# Substitutions in an antibody Fv against an Anisodus helical domain protein

The target is the bifunctional inhibitor/plant lipid transfer protein/seed storage helical domain-containing protein from Anisodus.

Target sequence: MASNYIYNIFFVTILIYFLTINNNSLLPQANAAGGNCGNAPAASLVPCLGAAKNARVKVPPMCCGKVGALLKTSPKCLCAAILSPAAKNAGANPAIAVTIPKRCNIKNRPVGKRCGRYIVP

Starting Fv, with VH and VL each numbered sequentially: VH: EVQLVESGGGLVQPGGSLRLSCAASGFTFSESAMHWVRQAPGKGLEWVASIWVEDGDTSYADSVKGRFTISADTSKNTAYLQMNSLRAEDTAVYYCARFYVSGSFDSPNDETSYYWGQGTLVTVSS VL: DIQMTQSPSSLSASVGDRVTITCRASQSIFNRLAWYQQKPGKAPKLLIYSASNLQSGVPSRFSGSRSGTDFTLTISSLQPEDFATYYCQQYATEPRTFGQGTKVEIK

Every structure and outcome here comes from computed predictions, not from measurement.

## VH aspartate 55 to alanine

Problem: Does this substitution compromise the starting design's recognition of the target?

Solution: Yes, predicted recognition is compromised. VH Asp55 forms a salt bridge with target Lys113, whereas alanine only grazes target Thr99, and the binder sits differently. The negative charge probably helps anchor the loop. The starting design remains the incumbent, the best so far.

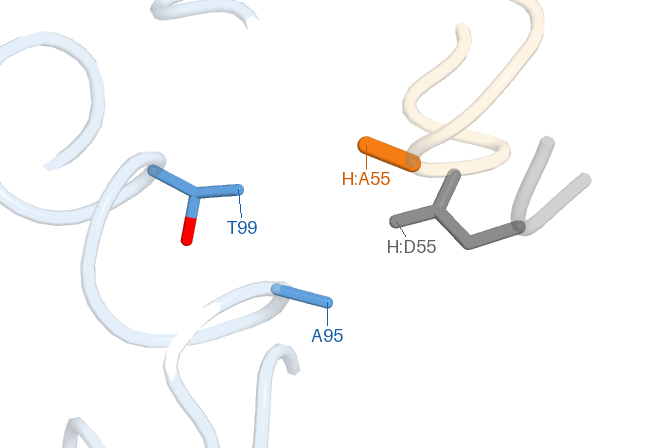
VH aspartate 55 (gray, overlaid on the new pose) to alanine (orange), with target Ala95 and Thr99 (blue). Only one of the repeated predictions is pictured each time, with dashes for its possible hydrogen bonds; the text follows the consensus of the predictions, so the two can differ.

## VH glycine 103 to arginine, VL threonine 93 to methionine

Problem: This mutant and the incumbent bind about equally. True or false?

Solution: False; the mutant is predicted to bind better. VL Met93 lies against target Arg117 and Tyr118, as threonine does. VH Arg103 adds a faint contact with target Asn108, and VH Glu111 gains a salt bridge to target Lys102. Either substitution could be responsible, and both carry forward.

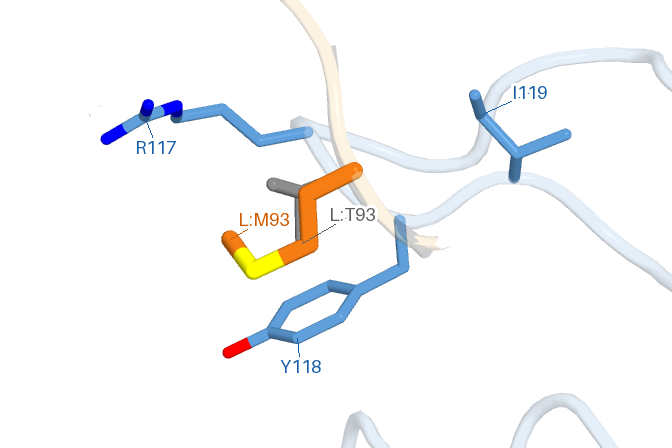
VL threonine 93 to methionine, with target Arg117, Tyr118 and Ile119.

## VH aspartate 55 to tyrosine, VH valine 101 to tryptophan

Problem: Would this mutant bind more weakly than the incumbent, or more strongly?

Solution: Far more weakly, by prediction. VH Trp101 meets target Val111 more fully than valine does, but VH Tyr55 rests on target Lys113 without pairing charges. Target Arg114 also loses its salt bridge with VH Asp57 and hydrogen bond with VH Ser59. Extra packing apparently cannot repay these polar losses.

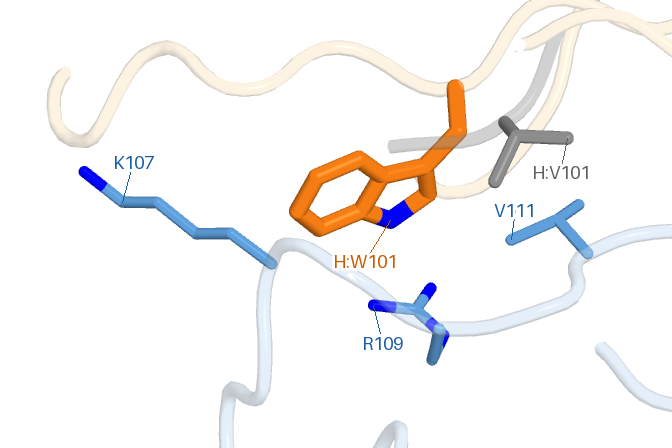
VH valine 101 to tryptophan, overlaid on the new pose, with target Lys107, Arg109 and Val111.

## VH aspartate 55 to asparagine

Problem: If this were the only difference from the incumbent, would binding remain the same?

Solution: No, predicted binding falls sharply. Asparagine has aspartate's size but no charge, and merely brushes target Lys113. The salt bridge goes, along with contact to target Lys76 and the same two links to target Arg114. This suggests that charge matters more than shape here.

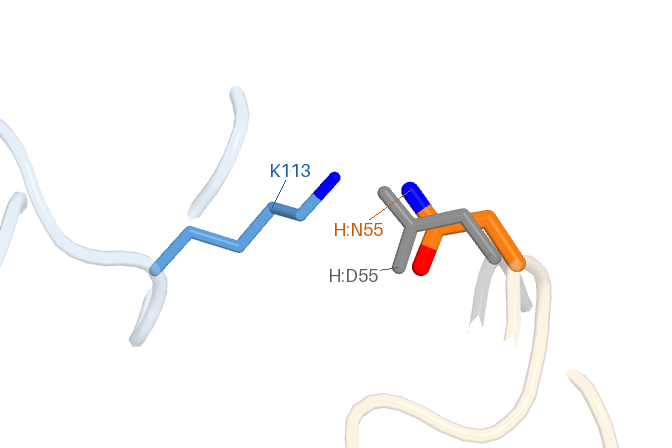
VH aspartate 55 to asparagine, overlaid on the new pose, with target Lys113.

## VH aspartate 110 to proline, VL alanine 92 to valine

Problem: May I ask whether this pair loosens the binder's hold?

Solution: No, the modelled hold becomes firmer. VH Pro110 gives up a marginal contact with target Val111, while VL Val92 keeps the backbone hydrogen bond to target Ile119. VH Tyr100 now settles against target Val111, and VL Phe30 against target Ala95 and Ile96. This added nonpolar packing may explain the gain. Both substitutions carry forward.

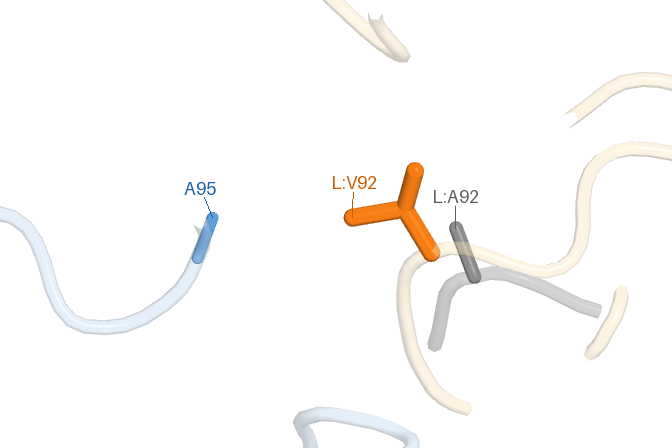
VL alanine 92 to valine, with target Ala95.

## VH tyrosine 100 to phenylalanine, VL arginine 32 to leucine

Problem: Do these substitutions compromise recognition of the target?

Solution: Yes, predicted recognition suffers. VH Tyr100 covers target Val111 and Gly112, but phenylalanine only skims Val111. VL Leu32 stays against target Pro121 yet cannot make arginine's hydrogen bond to the target Ile119 backbone. Either loss could matter.

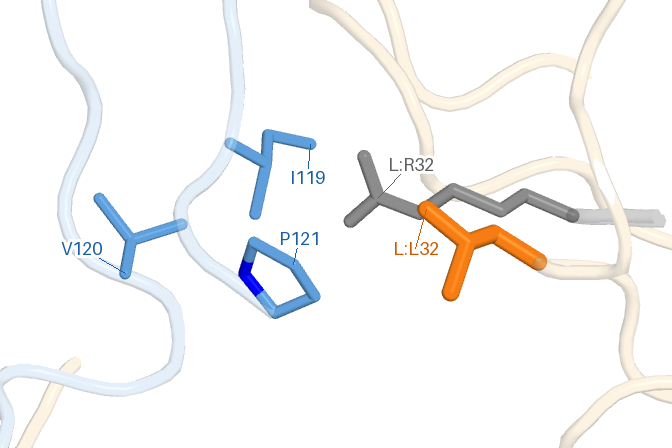
VL arginine 32 to leucine, with target Ile119, Val120 and Pro121.

## VL phenylalanine 30 to leucine

Problem: The leucine mutant and the incumbent bind about equally. True or false?

Solution: False; predicted binding improves, and the mutant becomes the incumbent. Phenylalanine presses on target Ala95 and Ile96, while the smaller leucine lightly touches both, plus target Ala55 and Thr99. It may fit beside this helix more easily, though the contacts alone do not explain the gain.

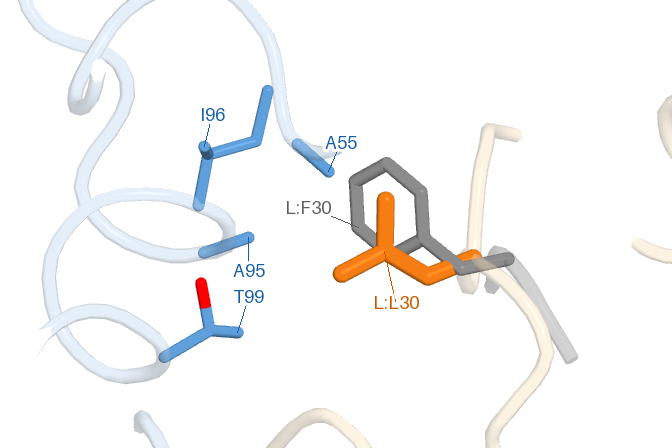
VL phenylalanine 30 to leucine, with target Ala55, Ala95, Ile96 and Thr99.

## VH arginine 103 to serine, VH proline 110 to leucine

Problem: Would binding be weaker or stronger than the incumbent's?

Solution: Probably neither; the predictions are roughly equal, so the incumbent stays. Neither arginine nor serine at VH 103 holds a steady contact here. VH Pro110 now lies against target Val111, and leucine touches it more lightly, at no evident cost.

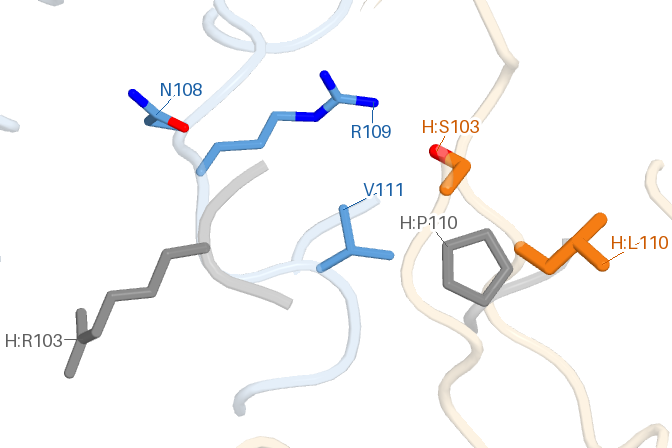
VH arginine 103 to serine and proline 110 to leucine, with target Asn108, Arg109 and Val111.

## VL tyrosine 91 to methionine

Problem: With only this change to the incumbent, would binding remain the same?

Solution: Yes, predicted binding is about the same, and the incumbent stands. Both side chains scarcely reach target Ile119, suggesting a peripheral role. VL Glu94 loses its packing against that isoleucine without apparent penalty.

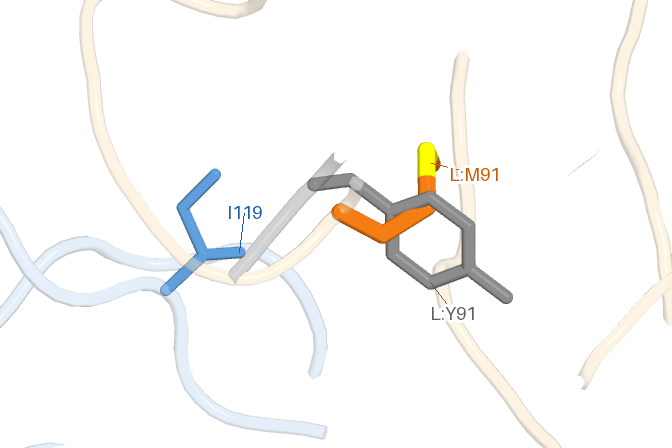
VL tyrosine 91 to methionine, with target Ile119.

## VH serine 59 to tyrosine, VL arginine 96 to serine

Problem: If I may ask, does this pair reduce the binder's hold?

Solution: Yes, the predicted hold is reduced. VH Tyr59 keeps contact with target Arg114 and adds a hydrogen bond, but the short VL Ser96 largely gives up target Ile119. VH Trp52 shifts from target Pro110 toward Arg114 and Ile119, and VH Glu54 replaces VH Asp55 as partner to target Lys113. The rearrangement seems to cost more than the new bond provides.

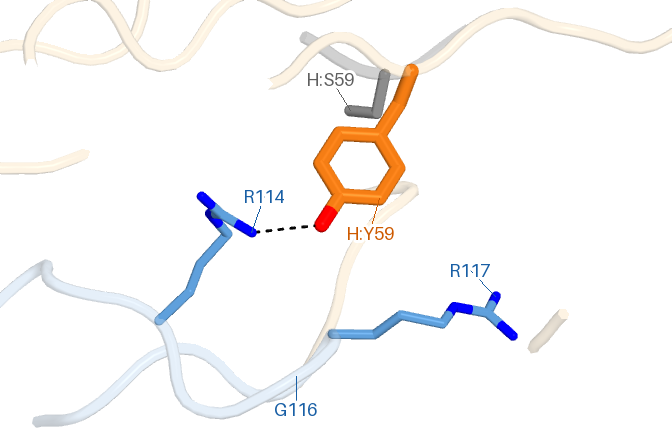
VH serine 59 to tyrosine, overlaid on the new pose, with target Arg114, Gly116 and Arg117.

## VH phenylalanine 105 to threonine, VL arginine 96 to methionine

Problem: Do these substitutions compromise recognition?

Solution: No, predicted recognition is essentially unaffected, and neither is adopted. VH Thr105 loses phenylalanine's contact with target Lys107, while VL Glu94 gains a salt bridge to target Arg114. VL Met96 covers target Ile119 as arginine does, so length may matter more than charge there.

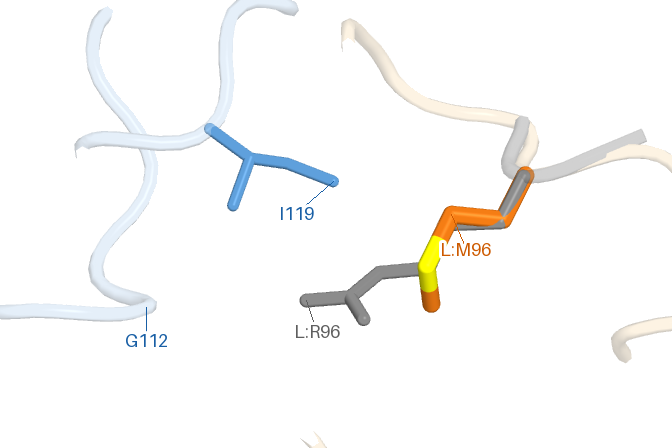
VL arginine 96 to methionine, with target Gly112 and Ile119.

## VL arginine 32 to tryptophan, VL glutamate 94 to phenylalanine

Problem: This mutant binds about as well as the incumbent. True or false?

Solution: False; it is predicted to bind far worse. VL Trp32 meets target Thr99, Lys102 and Pro121 but loses the hydrogen bond to target Ile119. VL Phe94 preserves glutamate's packing and backbone bonds, yet removes a negative charge beside target Arg114 and Arg117. Both polar losses plausibly contribute.

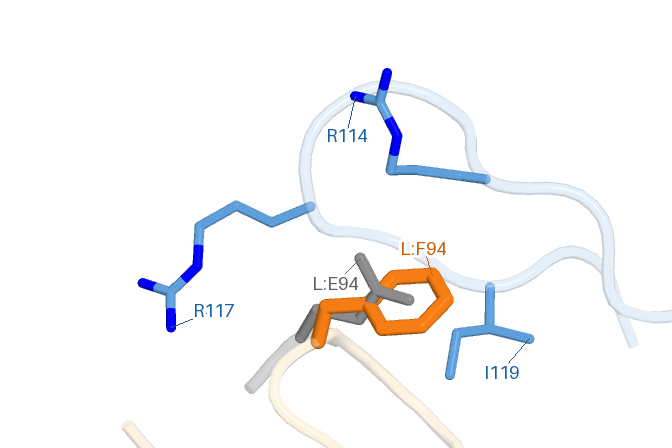
VL glutamate 94 to phenylalanine, with target Arg114, Arg117 and Ile119.

## VL valine 92 to isoleucine

Problem: Would this mutant bind more weakly than the incumbent, or more strongly?

Solution: Probably neither; computed binding is roughly equal, and valine stays. Both residues hydrogen-bond to target Ile119 backbone to backbone, a link that a slightly larger side chain need not disturb.

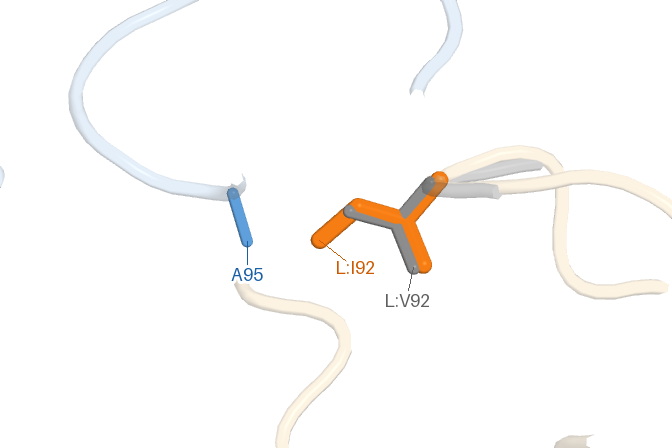
VL valine 92 to isoleucine, with target Ala95.

## VH serine 104 to proline, VL arginine 32 to glutamate

Problem: If only these differed from the incumbent, would binding remain the same?

Solution: No, it is predicted to decrease. VL Glu32 cannot donate arginine's hydrogen bond to target Ile119 and only grazes target Lys102 and Pro121. VH Pro104 loses serine's faint contacts with target Lys107 and Asn108. The missing bond seems the likelier cause, though proline may also constrain its loop.

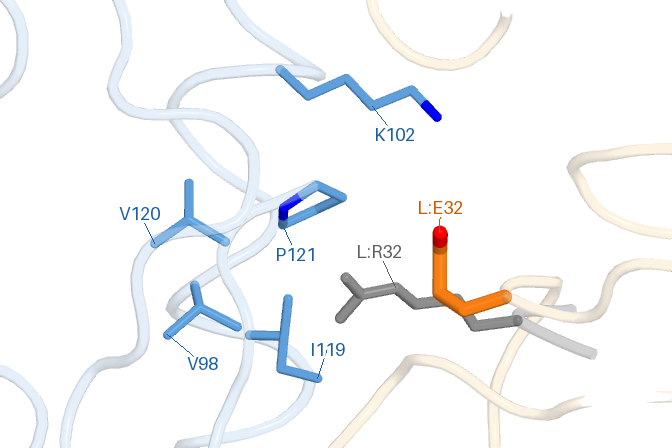
VL arginine 32 to glutamate, with target Lys102, Ile119 and Pro121.

## VH tryptophan 52 to glutamine, VL arginine 32 to methionine

Problem: Forgive my asking, but does this pair weaken the binder's hold?

Solution: Yes, the modelled hold is greatly reduced. VH Trp52 spreads its ring across target Pro110 through Lys113. Glutamine reaches only target Lys113 and Arg114, hydrogen-bonding to the latter's backbone. VL Met32 keeps target Pro121 but loses the bond to Ile119, and target Lys113 again switches from VH Asp55 to VH Glu54. The new contacts apparently cannot compensate.

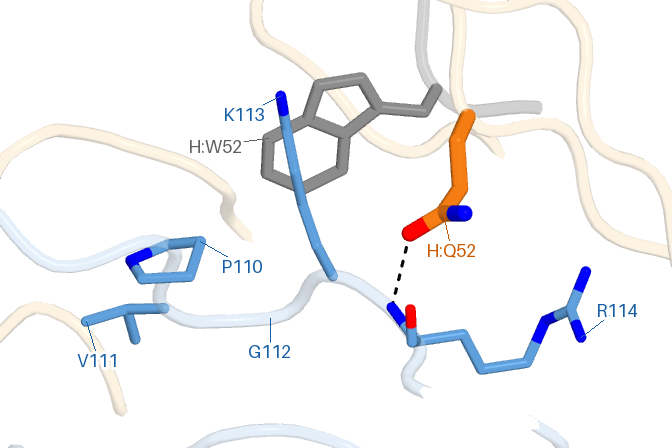
VH tryptophan 52 to glutamine, with target Pro110 through Arg114.

## VH aspartate 57 to serine, VL arginine 32 to tyrosine

Problem: Do these substitutions compromise recognition of the target?

Solution: Yes, predicted recognition is severely compromised. VH Ser57 loses aspartate's salt bridge to target Arg114, although VL Glu94 picks one up. VL Tyr32 leans on target Thr99 and Pro121 without bonding to Ile119. Again, added packing seems a poor exchange for well-placed polar contacts.

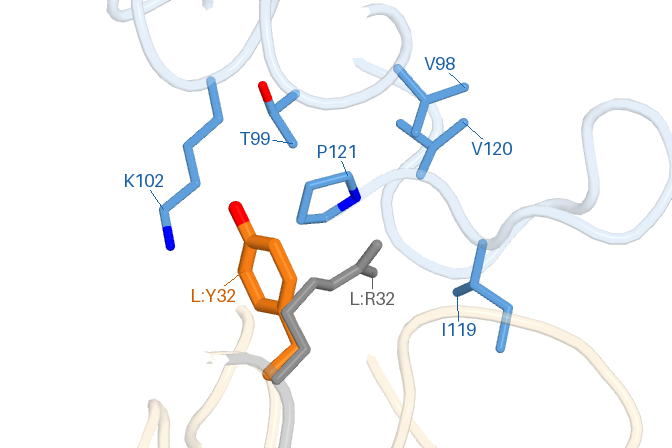
VL arginine 32 to tyrosine, with target Thr99, Ile119 and Pro121.

## VL arginine 32 to proline, VL valine 92 to alanine

Problem: This mutant and the incumbent bind about equally. True or false?

Solution: False; predicted binding is worse. VL Pro32 loses contact with target Ile119 and Pro121, while the restored VL Ala92 keeps its backbone bond. VH Asp57 gains a salt bridge to target Lys113. Losing arginine is the likelier cause, but the two substitutions cannot be separated.

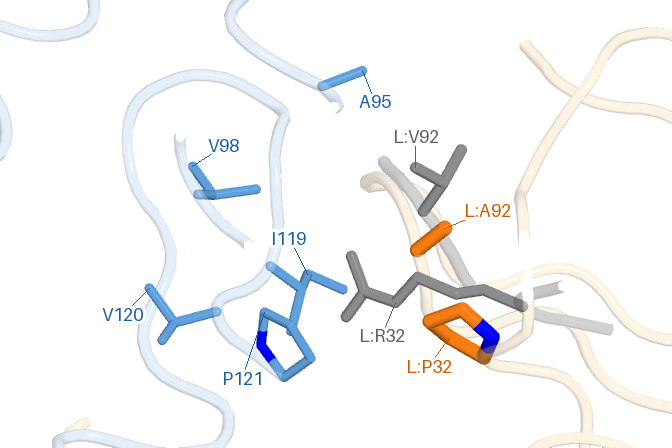
VL arginine 32 to proline and valine 92 to alanine, with target Ala95, Ile119 and Pro121.

## The final design and what the target favors

The best design is the incumbent established by VL phenylalanine 30 to leucine. It also carries VH glycine 103 to arginine, VH aspartate 110 to proline, VL alanine 92 to valine and VL threonine 93 to methionine. It is predicted to bind far better than the starting design, with a confidently modelled interface.

Final sequences: VH: EVQLVESGGGLVQPGGSLRLSCAASGFTFSESAMHWVRQAPGKGLEWVASIWVEDGDTSYADSVKGRFTISADTSKNTAYLQMNSLRAEDTAVYYCARFYVSRSFDSPNPETSYYWGQGTLVTVSS VL: DIQMTQSPSSLSASVGDRVTITCRASQSILNRLAWYQQKPGKAPKLLIYSASNLQSGVPSRFSGSRSGTDFTLTISSLQPEDFATYYCQQYVMEPRTFGQGTKVEIK

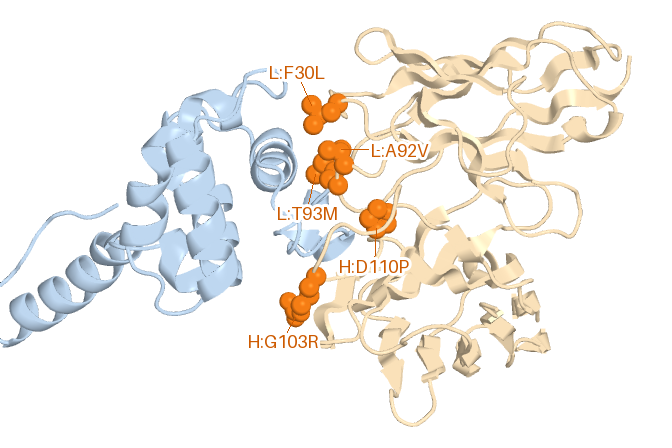
The final complex, with the target pale blue, the binder pale orange and side chains that differ from the start as orange spheres.

The predictions favor a binder that grips the target from Pro110 to Pro121. In VH, that means a broad aromatic ring at 52, over target Pro110 through Lys113, and aspartates at 55 and 57, facing target Lys113 and Arg114. The case for VH Asp55 is clearest, because single substitutions isolate it.

In VL, they favor arginine at 32 to hydrogen-bond with the target Ile119 backbone. Every mutant lacking it fares worse, although each carries a second substitution. VL 92 and 94 pair their backbones with target Ile119 and Arg117, with valine or isoleucine suiting 92 and glutamate the safer choice at 94. Leucine is preferred to phenylalanine at VL 30, and a long side chain seems to suit VL 96. VL 91 and VH 103 and 105 appear more tolerant.

The predictions argue against neutralizing the acidic residues that face this basic stretch, shrinking VH Trp52, or trading a salt bridge or hydrogen bond for aromatic bulk.